# Designing a minibinder against a PqqD family protein

A tyrosine, flanked by an arginine and a phenylalanine on a β-strand, is the landmark of this site on a PqqD family protein from Sphingomonadaceae. The site spans strands, loops and helices, and the sequence used may represent one domain of the protein.

Target: MAISSSSIVVPGRDVVSCDLDGDAVLLDLDRSRYFKLNRVGAHIWTELGNRATVGDLRRSVMESFDVDPDRCVRDIDNLLSALSASGLIKIDDVPAA

Starting 65-residue minibinder: SFMSKAERMVAPLRSELRKAGLEEKASAALAKILEELKAEEAEEAANGKSNGSLYTEFDLSGVNQ

Folding the sequences together gives this model.
């Protein structure tokens, strides 16, 4: 269940998203699903940009929010796994090359 | 007329879909999102806030699984 800090996360190509008063909504019309992300989750989505490593995402959250580190890692891993299962992101468990 | 909090929250999503040319294709999904956000508001009012989860996942095809 734990995702390697060196894993690379890439957002899906056709994801519609918007900011909702500091939260975010991600819409996947192809799968008839959406996610409402709280402020921390919305931060993660923005930090992805074109792609990011899991380690960079975790560090960014810990630097930007007052969170318990162990809880932070679990919560981020849960979010990333859920988004990957819905096809909104892709996670490469092992870095390319 | 009076708009709910959920209706005001959906307006930015509708605007983004309009910009992408997808509003017509997504109209049923927008209606479902609105209903889910209204249900979430009612749940929070009755039970208080869920614990600090980073996300809530919603199924636009229905709430019963």
């Amino acid at each position: 269940m734990a995702i390697s800090s060196s894993s690379i996360v890439v957002p899906g190509r056709d994801v519609v998203s918007c900011d909702l008063d500091g939260d975010a909504v991600l819409l996947d019309l192809d799968r008839s699903r959406y996610f409402k992300l709280n402020r921390v989750g919305a931060h993660i989505w923005t930090e992805l940009g074109n792609r990011a490593t899991v380690g960079d995402l975790r560090r960014s959250v810990m630097e930007s929010f007052d969170v318990d580190p162990d809880r932070c890692v679990r919560d981020i891993d849960n979010l990333l796994s859920a988004l990957s299962a819905s096809g909104l992101i892709k996670i490469d468990d092992v870095p390319a090359a | 007329s009076f708009m709910s909090k959920a209706e005001r929250m959906v307006a930015p999503l509708r605007s983004e879909l309009r910009k992408a040319g997808l509003e017509e294709k997504a109209s049923a999904a927008l209606a479902k999102i609105l209903e889910e956000l209204k249900a979430e508001e009612a749940e929070e009012a009755a039970n208080g806030k869920s614990n600090g989860s980073l996300y809530t996942e919603f199924d636009l095809s229905g709430v019963n699984q």

All structures and outcomes here are computed predictions, untested by experiment. Each candidate adds mutations to the template, the best design so far, and is compared with it. The starting design has no reliably modelled position on the target.

## The binder's second helix and strand

The first candidate carries E36Q in the binder's second helix and Y55R/D59P in its strand, all at residues without defined target contacts. Predicted affinity decreases. The binder still has no reliable placement, so contacts cannot explain the loss, and the starting design remains the template.

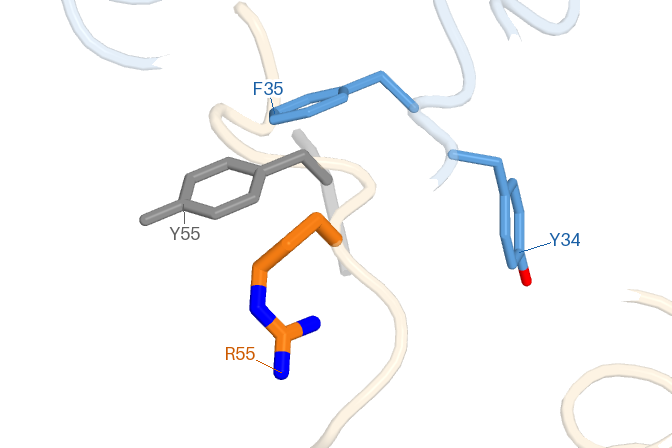
Y55R near target Y34 and F35, with the old binder laid onto the new pose; old side chains are gray, new ones orange and target residues blue. These views use one predicted model apiece and draw its polar contacts as dashes; the text goes by what most predictions agree on, which may be fewer bonds.

I33L/L37M/E40L alters the second helix, again where no contacts can be assigned. The result is a decrease in predicted affinity. Placement stays uncertain, and no single mutation can be blamed.

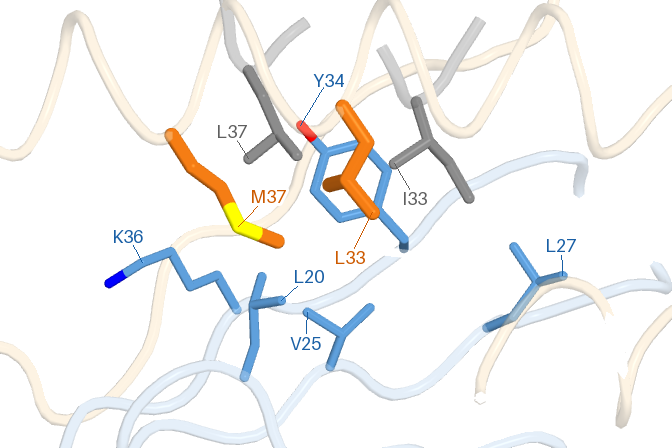
L37M and I33L with target L20, V25, L27, Y34 and K36.

E36D shortens a glutamate on the same helix that has no defined partner. Predicted affinity increases, and this candidate becomes the template. The complex now has a well-defined arrangement, in which binder D36 rests against target Y34 and hydrogen-bonds to it. Aspartate is one methylene shorter and may hold its carboxylate at a better distance from the tyrosine.

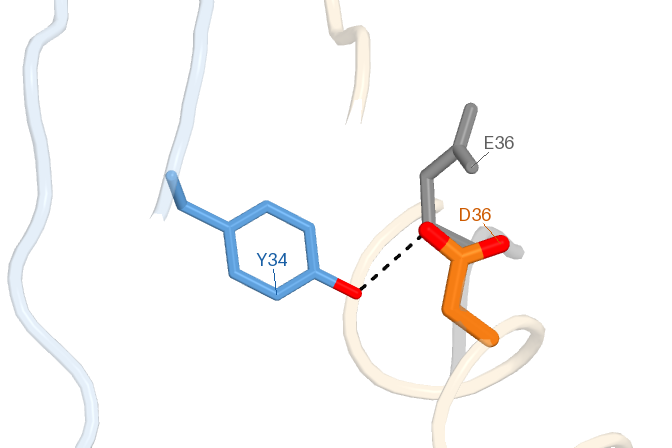
E36D beside target Y34.

## The helical face

A20L enlarges a first-helix alanine that only grazes target V16. Predicted affinity is essentially unchanged, and the mutation is not kept. The leucine makes the same marginal contact, suggesting that this position is too peripheral for added bulk to matter.

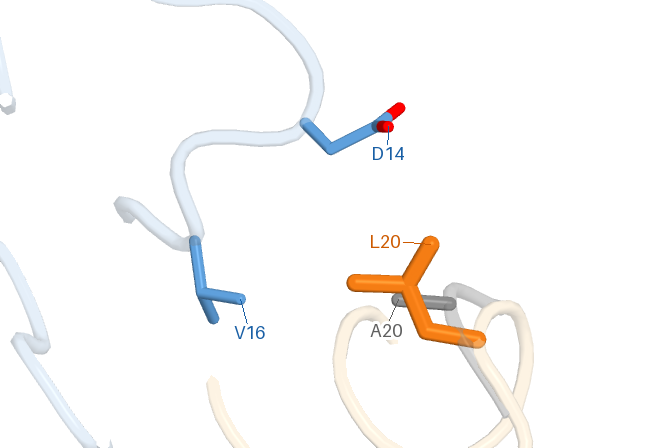
A20L near target D14 and V16.

E40I replaces a glutamate that lies against target K36 and forms a salt bridge with it. Predicted affinity holds level, so the template stands. The isoleucine has no persistent target contact, while binder L13 gains one with target L27. The salt bridge appears dispensable, perhaps because water competes for both charges.

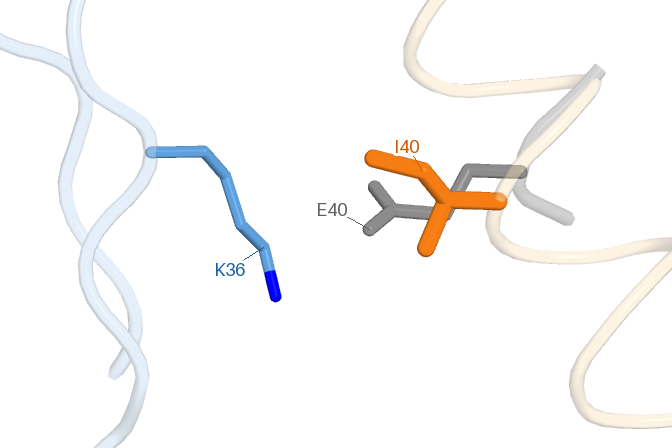
E40I near target K36.

## The loops and strand

A26R/L37V/L54E changes binder A26, which touches target L29; binder L37, which touches target K36; and binder L54, a loop residue nestled among target V40, D75, I76 and L79 whose backbone bonds to that of target N38. Predicted affinity decreases, and the set is dropped. The binder adopts a different pose, with its R26 still against target L29 and salt-bridged to target D14 and D30, its V37 against target Y34, and its E54 against target R33. Losing the leucine's largely nonpolar contacts is a plausible cause, though this candidate cannot separate the mutations.

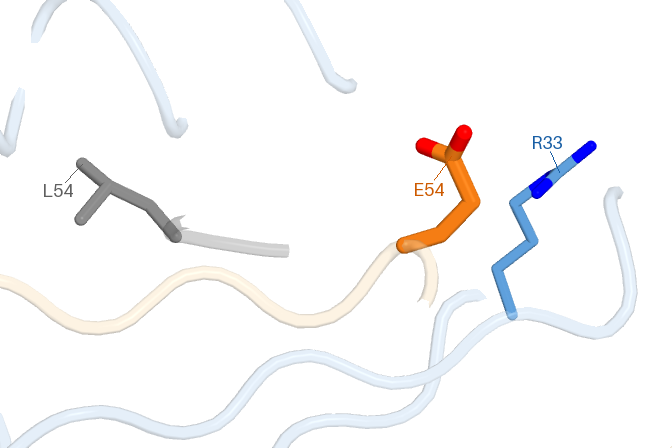
L54E with target R33, the old binder laid onto the new pose.

Y55W enlarges a strand tyrosine that sits on target F35, L79 and A82. There is no appreciable change in predicted affinity, and tyrosine stays. Tryptophan keeps those contacts and also reaches target L37 and N78, but the broader footprint brings no evident benefit.

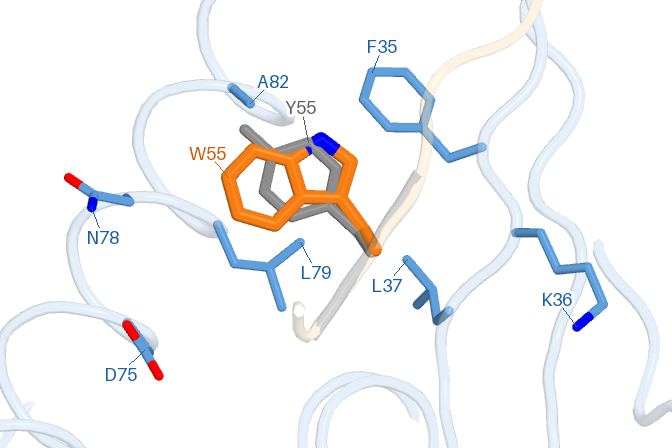
Y55W with target F35, L37, N78, L79 and A82.

L60G removes the side chain of a loop leucine that covers target S32, R33 and Y34 and forms a backbone hydrogen bond with S32. Predicted affinity decreases, and leucine is retained. The variant can no longer be placed reliably. Glycine offers no side-chain packing and adds flexibility, either of which could loosen this end of the binder's strand.

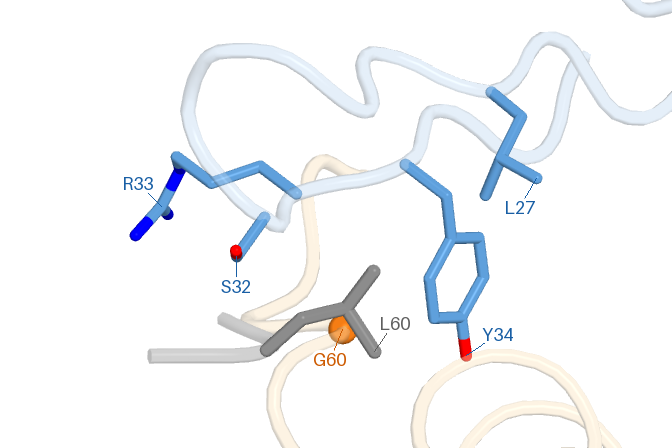
L60G with target L27, S32, R33 and Y34.

L54E, now alone, puts a charge in place of the leucine held among target V40, D75, I76 and L79. The decrease in predicted affinity is large, and the template is unchanged. No dependable pose remains. A carboxylate would be costly to bury among these nonpolar side chains and could be repelled by target D75, so the leucine probably serves as an anchor.

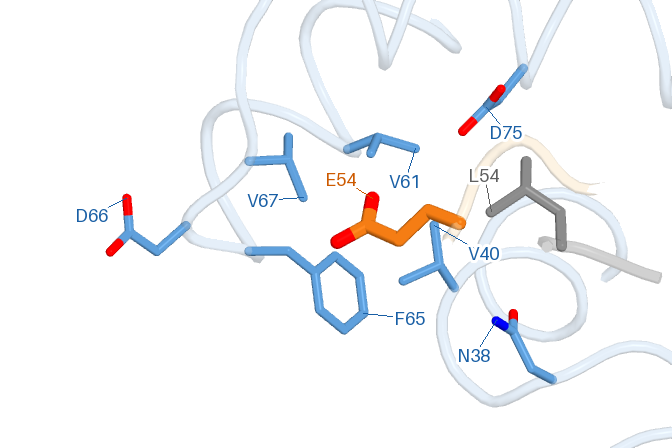
L54E near target N38, V40 and D75, with the variant laid onto the earlier design's pose.

L60M substitutes methionine for the leucine over target S32, R33 and Y34. Predicted affinity stays about the same, and the mutation is not adopted. Methionine preserves both the packing and the backbone bond to target S32, as might be expected of a similarly sized nonpolar residue. Elsewhere, binder K5, R8 and M9 gain contacts with target L20, D21 and C18, respectively, without net benefit.

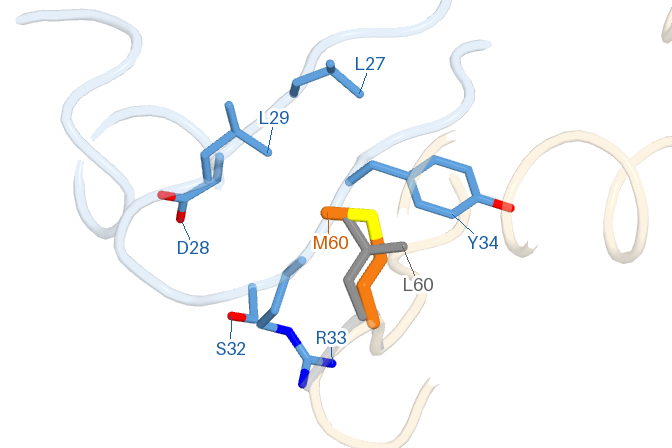
L60M with target L27, L29, S32, R33 and Y34.

## The first helix and the paired strands

P12L/E57W/F58Y spans two parts of the binder. In the first helix, P12 touches target C18. In the strand, E57 lies on target R33 and F35 and is salt-bridged to R33, while F58 rests on target Y34 and pairs with its backbone. Predicted affinity increases by a large margin, and all three mutations enter the template.

Binder L12 now reaches target L20 as well as C18. Binder W57 gives up the salt bridge but still covers target R33 and F35, and binder Y58 keeps the phenylalanine's contacts. Binder K5 also meets target L20 and D21, and binder R8 forms a salt bridge with that aspartate. Replacing proline may regularize the helix, and an indole suits a surface of arginine and phenylalanine, but none of these mutations is tested alone.

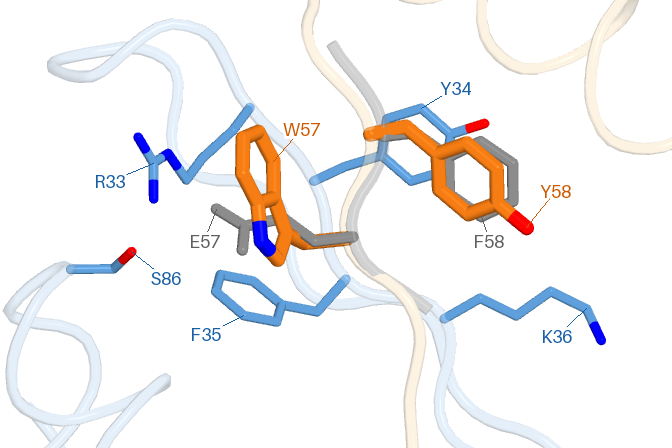
E57W and F58Y with target R33, Y34, F35 and K36.

K5Y replaces a first-helix lysine that touches target L20, D21 and D23 and is salt-bridged to D23. Predicted affinity barely moves, so lysine stays. Tyrosine keeps the contact with target L20 and hydrogen-bonds to target D23, while binder L13 loses touch with target S17. A neutral hydrogen bond seems able to stand in for the charge pair.

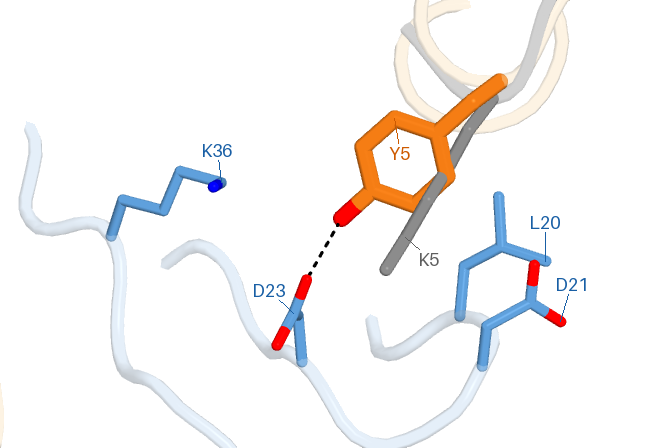
K5Y with target L20, D21 and D23.

## Side chains along the strand and second helix

Y55W is applied to the current template, where the tyrosine still sits on target F35, L79 and A82. Predicted affinity decreases, and the candidate is set aside. Tryptophan again extends to target L37 and N78, but binder K5 loses contact with target L20. The larger ring may shift the binder slightly, although the local contacts do not explain why it was tolerated earlier.

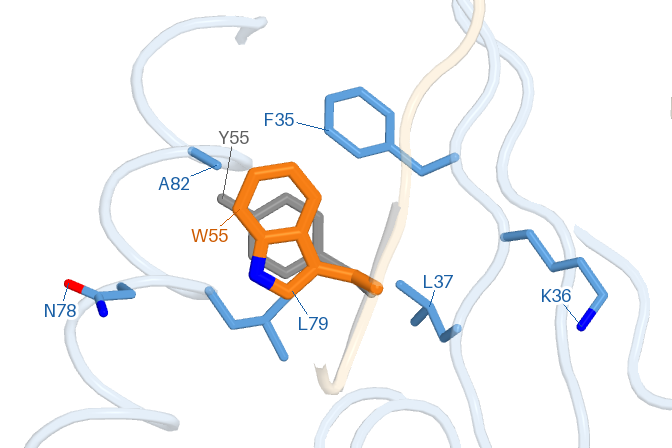
Y55W with target F35, L37, N78, L79 and A82.

L60H introduces a polar ring in place of the leucine over target S32, R33 and Y34. This lowers predicted affinity, and the template keeps leucine. Histidine retains the existing contacts, reaches target L27 and L29, and hydrogen-bonds to the backbone of target R33. Binder L22 and Y55 gain contacts with target L29 and L37, respectively, while binder L54 loses target L79. Together with the glycine and methionine results, this suggests that position 60 needs nonpolar bulk more than extra hydrogen bonds.

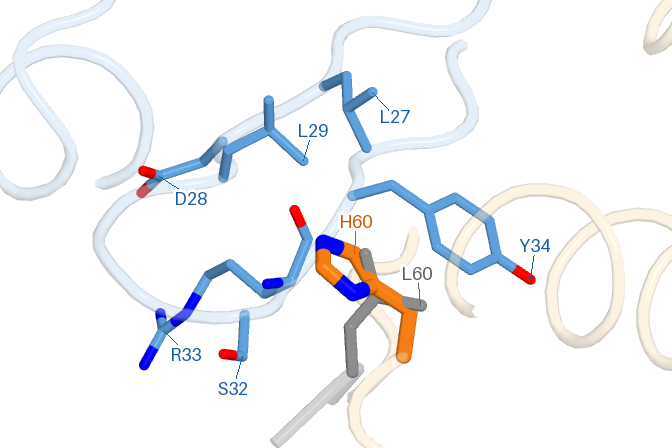
L60H with target L27, L29, S32, R33 and Y34.

L37E places an acid where the binder's leucine leans on target K36. Predicted affinity is comparable to that of the template, which is retained. Glutamate forms a salt bridge with target K36 and a hydrogen bond with target Y34, and binder M9 and Y58 also meet that lysine. Meanwhile, binder K5, M9 and L12 lose contact with target D21, C18 and L20, respectively, which may cancel the gains.

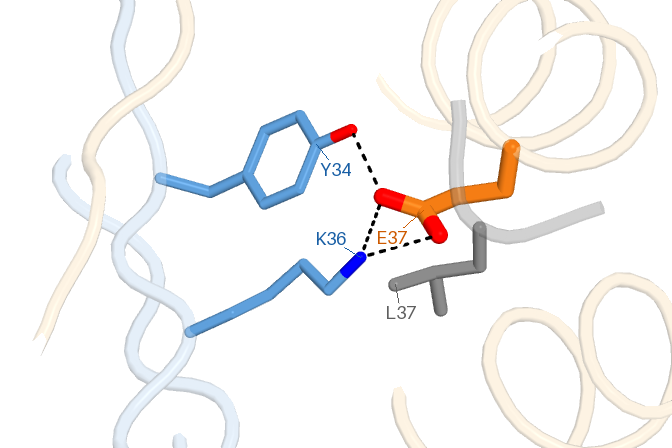
L37E with target Y34 and K36.

E40I is applied to the current template, again replacing the glutamate salt-bridged to target K36. Predicted affinity increases, and the mutation is carried forward. Unlike in the earlier background, isoleucine stays against target K36, probably along the hydrocarbon part of its side chain. The intervening P12L/E57W/F58Y set may position the helix so that this contact can form.

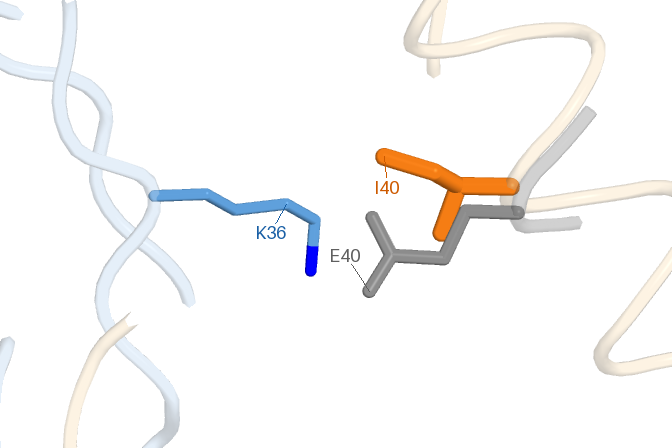
E40I beside target K36.

## Both helices and the strand

M9Y/L22R/Y55T alters binder M9, which lies among target C18, L20, D23, A24 and V25; binder L22, which just brushes target L29; and binder Y55, on target F35, L79 and A82. Predicted affinity decreases sharply, and the set is discarded.

Binder Y9 keeps most of the methionine's contacts, trades target D23 for K36, and hydrogen-bonds to the backbone of target L20. Binder R22 forms salt bridges with target D14 and D30. Binder T55 touches target V40 and L79 and bonds to the backbone of target D75, but leaves target F35 and A82. Binder K5 also loses its packing against target D23. Lost aromatic packing at position 55 or crowding at position 9 could be responsible, but neither is isolated.

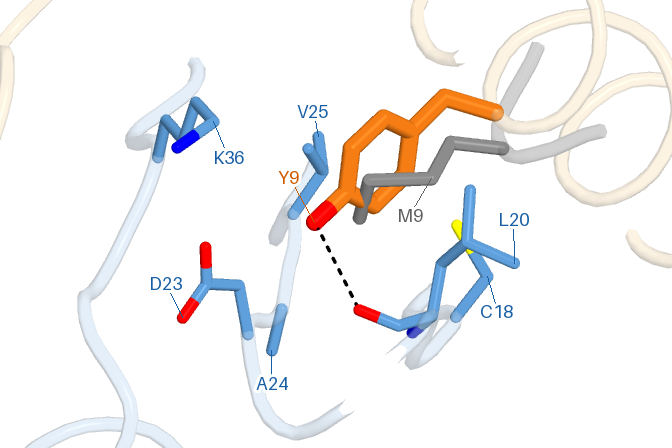
M9Y with target C18, L20, D23, A24, V25 and K36.

## The assembled interface

The best design carries P12L/E36D/E40I/E57W/F58Y. It has a confidently modelled interface and much higher predicted affinity than the starting design.

Final sequence: SFMSKAERMVALLRSELRKAGLEEKASAALAKILEDLKAIEAEEAANGKSNGSLYTWYDLSGVNQ

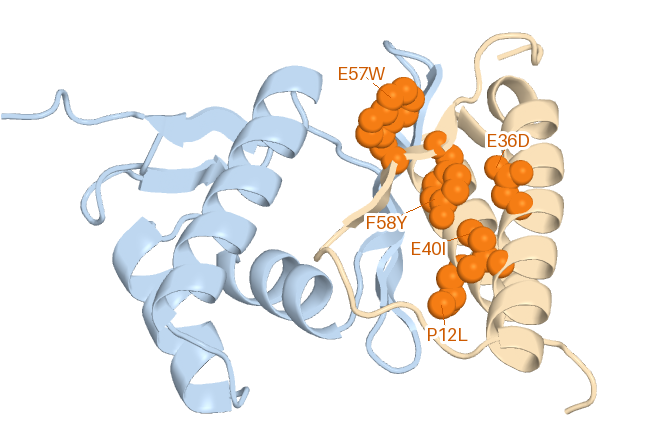
The final complex, with the target pale blue, the binder pale orange and side chains that differ from the start as orange spheres.

The predictions favor a binder that pairs with the target's strand, using backbone hydrogen bonds from binder positions 54, 56, 58 and 60 to target N38, K36, Y34 and S32. Leucine at 54 fits among target V40, I76 and L79, and leucine or methionine at 60 covers target S32 to Y34. Between them, the favored design has tyrosine at 55 on target F35 and L79, tryptophan at 57 over target R33 and F35, and tyrosine at 58 against target Y34, the latter two supported only as part of a set.

On the second helix, the predictions favor aspartate at 36 to hydrogen-bond with target Y34 and, in this background, isoleucine at 40 against target K36. On the first, binder M9, L12, L13 and L17 form a nonpolar face over target V16, C18, L20, V25 and L27, with binder K5 and R8 meeting target D23 and D21 at its edge. The predictions argue against an acid at 54, glycine or histidine at 60, and tryptophan at 55. They also give little reason to add salt bridges or contacts for their own sake, particularly where existing nonpolar packing is lost in exchange.